# Side-chain swaps in a minibinder for a Knr4/Smi1-like protein

Our target is a Knr4/Smi1-like domain-containing protein from Mycobacteriales: MPPYENYVQPPLTDELLDATEQRLGVRLPESLVALLRRQNGGYLQVGFPEDRDYNTTHDIIRGIGTRFPRLEKDAWWHDDEDFEPRPSDAEWLVPFDGDGHWDLCLDYRRSTTDPTGLRTNPAVVVIDTEEREPDVESFVAASFDEYLAQLVPTDNSES

Our starting binder has 84 residues: GPSFKEVVFVFLDLSARQIEKLMKKAKKKGNKEILKELEEIMKDVKETMELIKNDEIEDEELAKVSEKIAEAMKKVRKKVKEAR

Backbone model:
Amino acid sequence: MPPYENYVQPPLTDELLDATEQRLGVRLPESLVALLRRQNGGYLQVGFPEDRDYNTTHDIIRGIGTRFPRLEKDAWWHDDEDFEPRPSDAEWLVPFDGDGHWDLCLDYRRSTTDPTGLRTNPAVVVIDTEEREPDVESFVAASFDEYLAQLVPTDNSES
Amino acid sequence: GPSFKEVVFVFLDLSARQIEKLMKKAKKKGNKEILKELEEIMKDVKETMELIKNDEIEDEELAKVSEKIAEAMKKVRKKVKEAR
């Protein structure tokens, strides 16, 4: 049983969204914000097709709030500069699904900035610190919209 | 921020979801060896989560158990990747 109701945060307010974007130095994708306004995080009923390298997702989107897990720079590899292996420029990776060793991230490392100085239009990557080769990182999508478009209904039936 | 126990509990809970997906994949492919390994890891995950919930494990021991689980997951995921 998750530590709080299916990892759903309290309803997202405009003030909390703005504060989070300022703290992270980023502009979150509009499609992600739309999802979070309907339900601030939680389990998905969709996931990657079984034939993908990253088919082992946890099928969650982290919500914005104070409870863990949350949409923040929270992963084992993120907080430890000496963590091996660790992705380069980790401060511009924002995990939104993962268990600290395999994490889907918004990737702002190559992003431009908007007029207010916030990085915007991130790609999506997987950071897998348990992968040996070719390296810790795999490309998923050029945008969050393209990430969502890859997802299919999950098969939760075992019988 | 969150305590070490809270972080580990959440990450183990999320790992269990990943393990369930890998177990379904191993069942479909008929790979009984991989399935058995995943079942053993799942047992360790669930037992560790119970110890945390019941306040029956200290941070030093929890760190050691978490590392053992991570190493086991690393090995089995490599086997899953090689088997596909």

The site is mostly loops. The binder's first helix lies across target Tyr7, Phe68, Pro69 and Trp76 and runs past Asp59 and Asp99, while its third helix reaches Glu130 and Glu131. Every structure and outcome here is computed, with binding judged from predicted interfaces and never measured.

## Glu6Asp/Phe9Tyr/Val10Asp

This mutant ranks far lower than the start, our running best. No reliable pose emerges, so we have only the old contacts. Binder Val10 nestles against target Pro3, Tyr7, Phe68 and Pro69, where a charge is probably costly, though the other swaps may contribute.

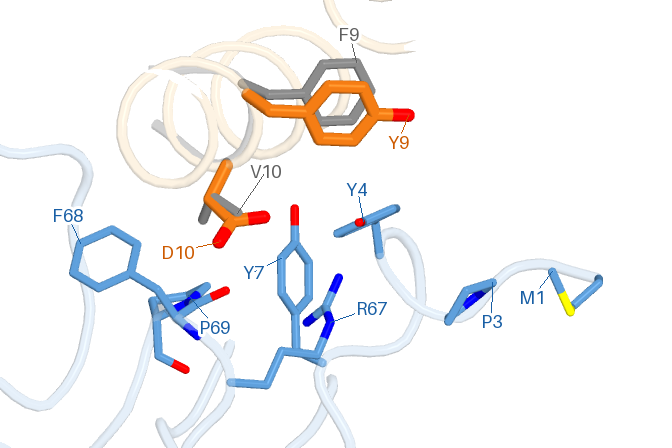
Binder Val10Asp and Phe9Tyr near target Pro3, Tyr7 and Phe68, with old side chains gray, new ones orange and target residues blue. Only one of the repeated predictions is pictured each time, with dashes for its possible hydrogen bonds; a bond that most other predictions lack is treated as absent in the text.

## Pro2Leu/Val7Thr/Val10Arg

The predicted effect is strongly negative, again without a dependable pose. All three original residues touch target Phe68, and Val7 also meets Trp76. Threonine and arginine bring polar groups to a patch that presumably prefers hydrocarbon.

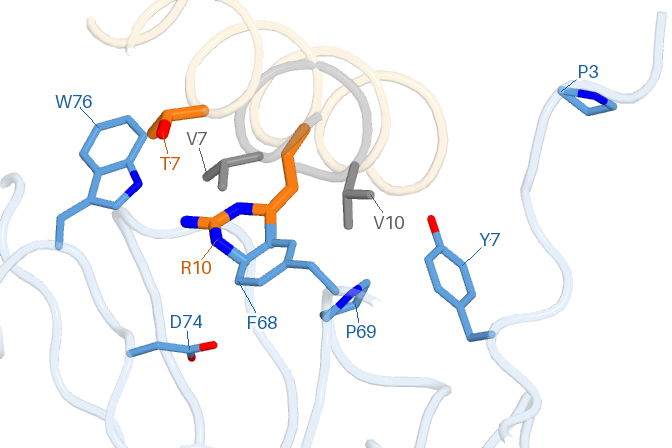
Binder Val10Arg and Val7Thr with target Phe68, Pro69 and Trp76.

## Asp13Gln/Lys28Ser/Arg77Tyr

This mutant ranks lower. Binder Gln13 keeps the hydrogen bond to target Tyr7, and Tyr77 bonds to the backbone of target Asn55 and Thr56. However, the salt bridges from binder positions 28 and 77 to target Glu50 and Glu130 disappear, which may outweigh that gain.

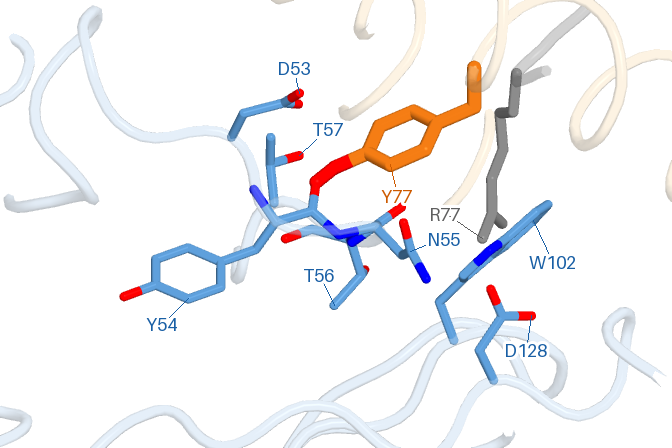
Binder Arg77Tyr beside target Asn55 and Thr56.

## Asp13Tyr/Leu14Ile/Lys27Arg

The modelled interface deteriorates sharply, leaving no trustworthy pose. In the running best, binder Asp13 hydrogen-bonds to target Tyr7, Leu14 rests on target Tyr7, His58 and Ile60, and Lys27 has no stable partner. Reshaping the adjacent contact residues is the likelier cause.

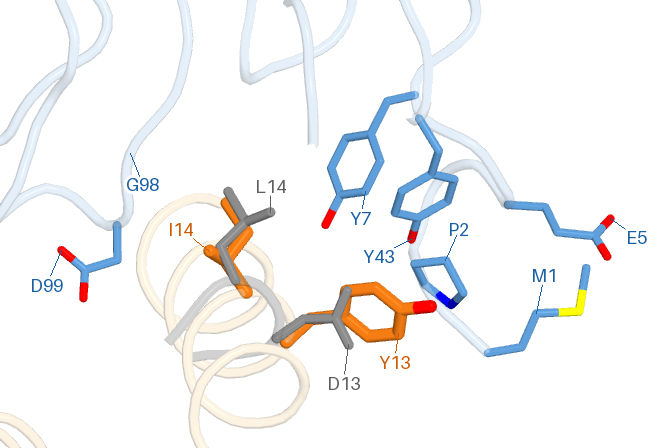
Binder Asp13Tyr and Leu14Ile near target Tyr7, Tyr43 and Asp99.

## Asp13Glu/Leu14Val/Lys74Ile

These swaps are predicted to be very harmful, and the pose is again uncertain. Binder Lys74 only grazes target Glu130, so suspicion returns to positions 13 and 14. Valine, like isoleucine, branches close to the backbone and suits helices less well than leucine.

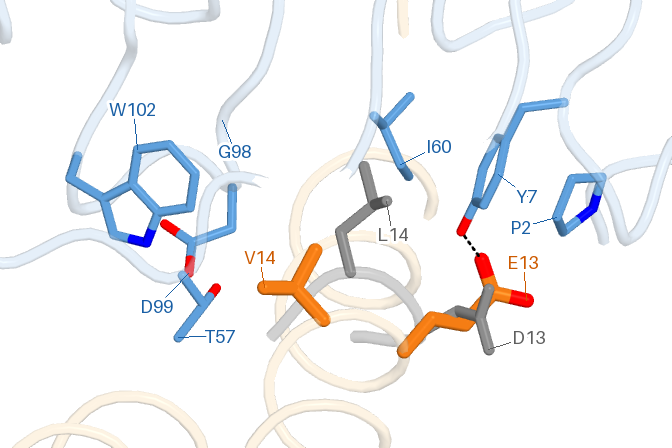
Binder Leu14Val and Asp13Glu near target Tyr7, Ile60 and Asp99.

## Ser15Phe/Arg77Tyr/Arg84Phe

This mutant ranks about level with the running best, which stays. The binder trades polar links to target Asp99, Glu130 and Asp53 for packing: Phe15 on target His58 and Asp99, Tyr77 on target Asn55 and Thr56. The pose moves and binder Lys25 pairs with target Glu50, so gains and losses may cancel.

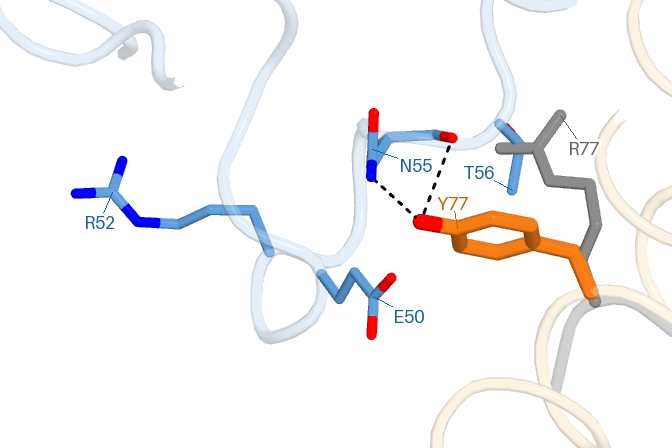
Binder Arg77Tyr near target Asn55 and Thr56, with the old binder overlaid on the new pose.

## Phe9Leu/Leu22Asn/Lys81Leu

The combination is predicted to be harmless, but no improvement, and is not kept. Binder Leu9 still covers target Pro3, while Asn22 lets go of target Thr56. Binder Leu81 gives up a salt bridge to target Glu131 and leans on Asp53.

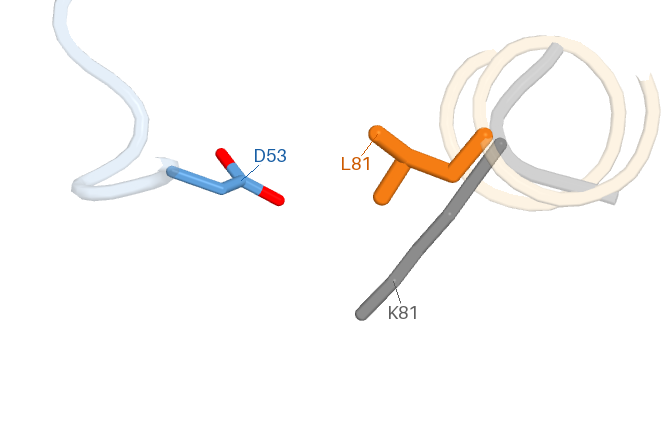
Binder Lys81Leu beside target Asp53, with the old binder overlaid on the new pose.

## Pro2Asp/Phe11Met/Asp13Gly

Here the predicted effect is negative. Binder Met11 retains phenylalanine's partners, and Asp2 adds a salt bridge to target Arg70. But binder Gly13 cannot make the side-chain hydrogen bond to target Tyr7, and glycine tends to loosen helices, a plausible source of the loss.

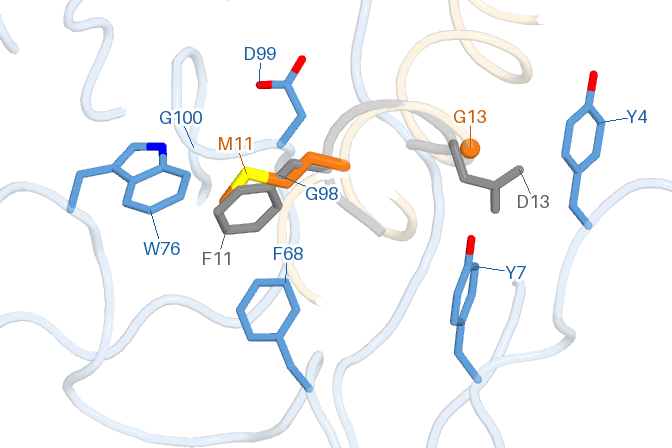
Binder Phe11Met and Asp13Gly with target Tyr7, Phe68 and Trp76.

## Phe11Arg/Gln18Glu/Glu50Lys

This mutant also ranks lower. Binder Arg11 leaves target Phe68 but hydrogen-bonds to the backbone of Asp99, and binder Lys50 has no steady partner. Binder Glu18 loses glutamine's hydrogen bonds to target Thr56 and sits near Asp99, where the like charges probably repel.

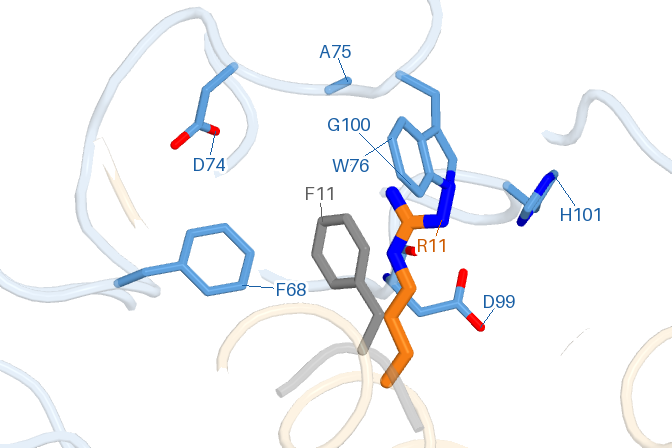
Binder Phe11Arg among target Phe68, Trp76 and Asp99.

## Phe4Leu/Phe11Arg/Leu14Lys

The modelled interface improves greatly, and this mutant becomes the running best. In a shifted pose, binder Leu4 loses target Trp76, while Arg11 bonds to the target's Asp99 backbone and lies against His101. Binder Lys14 exchanges leucine's packing for salt bridges to target Asp59 and Asp97 and a hydrogen bond to the Thr57 backbone.

An amine on a long, flexible chain seems well suited to this acidic spot. Arg11 also appeared in a losing mutant, making Lys14 the leading explanation, although it is not tested alone.

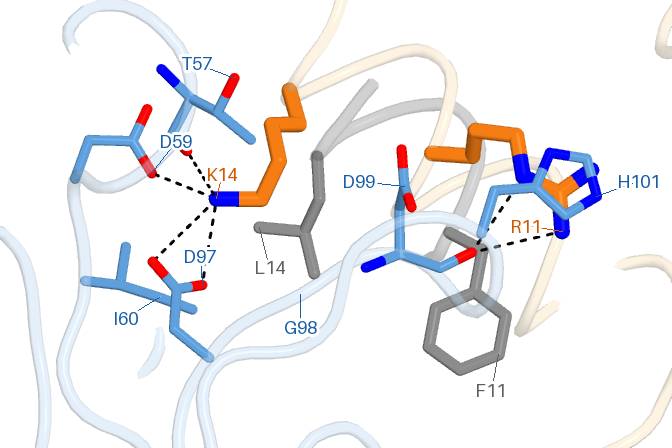
Binder Leu14Lys and Phe11Arg with target Asp59, Asp97, Asp99 and His101.

## Phe9Met/Lys14Met/Lys28Glu

Against the new running best, this mutant ranks far lower. Binder Met9 still touches target Pro3, and position 28 has no steady contact before or after. Binder Met14 packs on target His58, Gly98 and Asp99 as the pose shifts, but the salt bridges vanish. Length without charge appears insufficient.

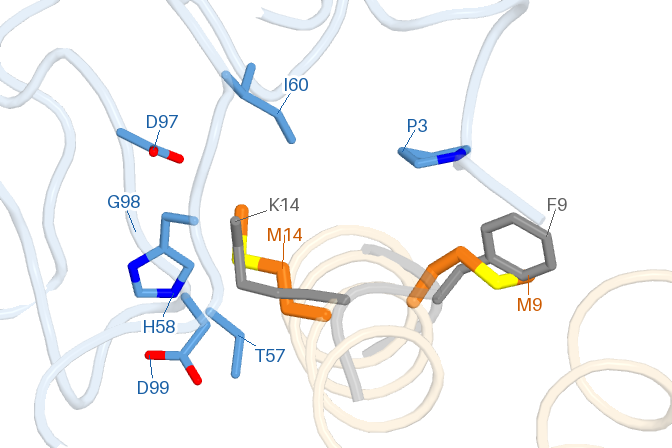
Binder Lys14Met and Phe9Met with target Pro3, His58 and Asp97.

## Val7Ala/Lys24Gln/Lys74Glu

The predicted effect is strongly negative. Binder Ala7 scarcely reaches target Phe68, and position 24 stays peripheral. Binder Glu74 abandons lysine's contacts with target Glu130 and Glu131 and settles against Arg132. Both thinner packing and an acid near acids could be responsible.

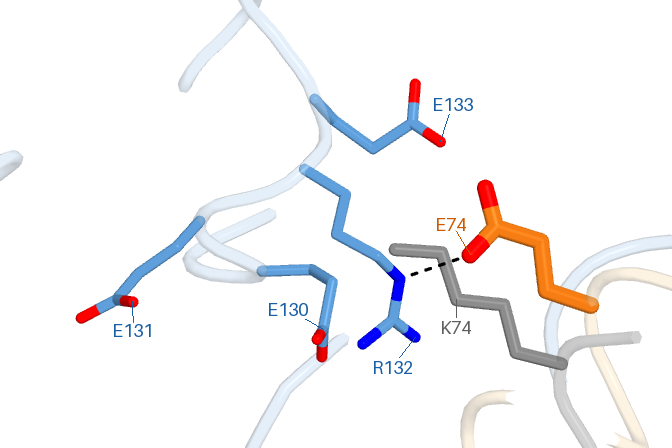
Binder Lys74Glu beside target Glu130, Glu131 and Arg132.

## Ser15Tyr/Arg17Asn/Glu71Lys

These swaps are predicted to be helpful, and we carry them forward as the running best. Binder Tyr15 packs on target Thr57, where serine had no stable partner. Asn17 surrenders arginine's bonds to target Tyr43 and Asp59, and Lys71 makes no lasting contact.

The pose adjusts, returning binder Leu4 and Val7 to target Trp76 and bringing Lys14 against target Trp102. This added packing may explain the gain, but no single swap can claim it.

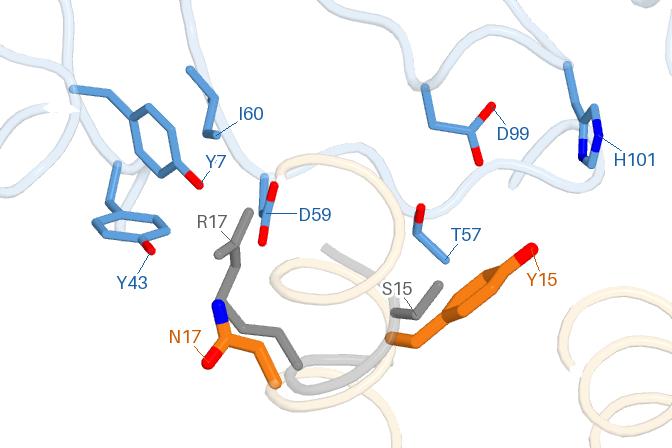
Binder Arg17Asn and Ser15Tyr with target Tyr43, Thr57 and Asp59.

## Leu4Trp/Val10Met/Lys21Ala

The modelled interface deteriorates badly. Binder Trp4 keeps target Trp76, Met10 keeps target Phe68 and Pro69 while reaching Asp99, and Ala21 loses only glancing contacts. Binder Tyr15 and Glu67 detach from target Thr57 and His101. Crowding is possible, but the contacts do not clearly explain so large a drop.

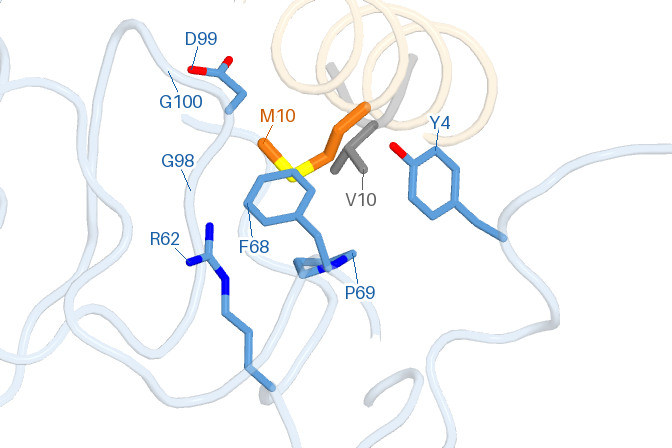
Binder Val10Met with target Phe68, Pro69 and Asp99.

## Lys14Asn/Ala70Arg/Lys74Tyr

This mutant ranks far lower. Binder Asn14, short and neutral, loses the salt bridges to target Asp59 and Asp97. Binder Arg70 pairs with target Glu130 but approaches the positive Arg132, and Tyr74 replaces a salt bridge to target Glu131 with a hydrogen bond. The binder also slips off target Trp76, so several losses may add up.

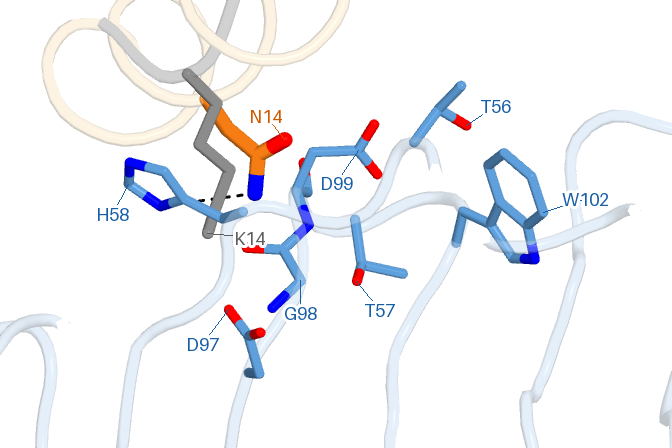
Binder Lys14Asn near target His58, Asp97 and Trp102.

## Glu6Lys/Phe9Leu/Lys14Leu

The set is predicted to be very harmful. Binder Lys6 only brushes target Phe68, and Leu9 loses target Pro3. Binder Leu14 returns to target Tyr7 and His58, forfeiting the salt bridges. Since Phe9Leu was tolerated in an earlier setting, the missing charge at 14 is the stronger suspect.

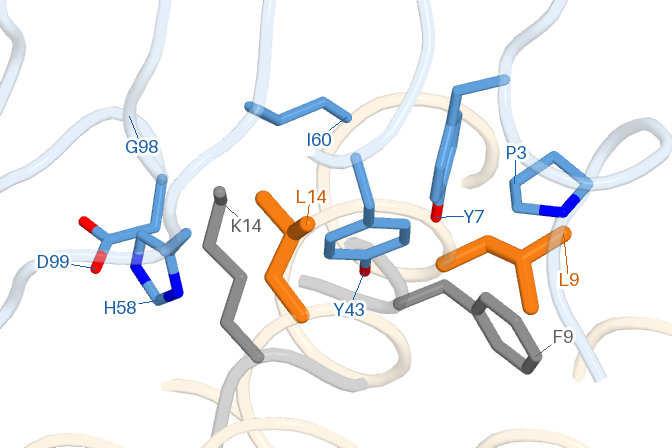
Binder Lys14Leu and Phe9Leu with target Pro3, Tyr7 and His58.

## Gln18Glu/Lys24Phe/Glu67Asp

This mutant ranks lower. Binder positions 18 and 24 have little contact either way, but the shorter Asp67 loses the hydrogen bond to target His101, and binder Tyr15 leaves target Thr57. The added negative charge may also suit this acidic surface poorly.

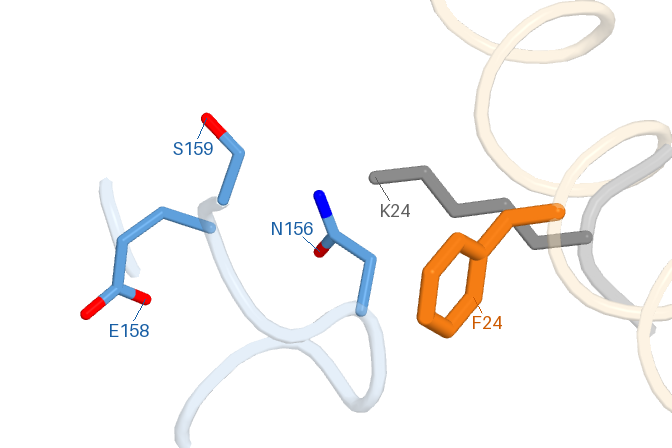
Binder Lys24Phe near target Asn156 and Glu158.

## The resulting design

The best design overall carries Phe4Leu/Phe11Arg/Leu14Lys and Ser15Tyr/Arg17Asn/Glu71Lys. It ranks far higher than the start, with a confidently predicted interface.

Its sequence is: GPSLKEVVFVRLDKYANQIEKLMKKAKKKGNKEILKELEEIMKDVKETMELIKNDEIEDEELAKVSEKIAKAMKKVRKKVKEAR

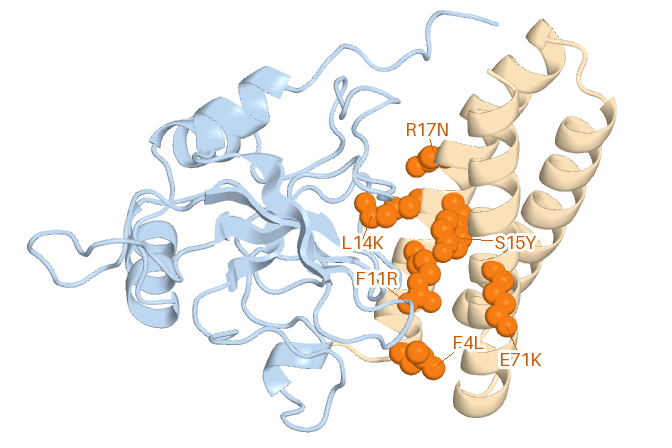
The final complex, with the target pale blue, the binder pale orange and side chains that differ from the start as orange spheres.

## What this target wants

The predictions favor a first helix with two kinds of chemistry, though every inference rests on swaps made in groups. Near its start, binder Leu4, Val7 and Val10 supply modest hydrophobic side chains for target Trp76, Phe68 and Pro69. Further along, binder Lys14 offers a long, positive side chain to target Asp59 and Asp97. Around it, binder Arg11 hydrogen-bonds to target Asp99 and His101, Asp13 bonds to target Tyr7 and Tyr43, and Tyr15 lays a ring on target Thr57.

The third helix adds support, with binder Glu67 reaching target His101, Lys74 pairing with target Glu131, and Arg77 and Lys81 with target Asp53. These outer contacts seem more negotiable, since mutants replacing binder residue 77 or 81 can hold their rank.

The predictions argue against removing the positive charge from binder position 14, putting charge or bulk at 10, shrinking Val7 or making it polar, replacing Asp13, and placing acids at 18 or 74.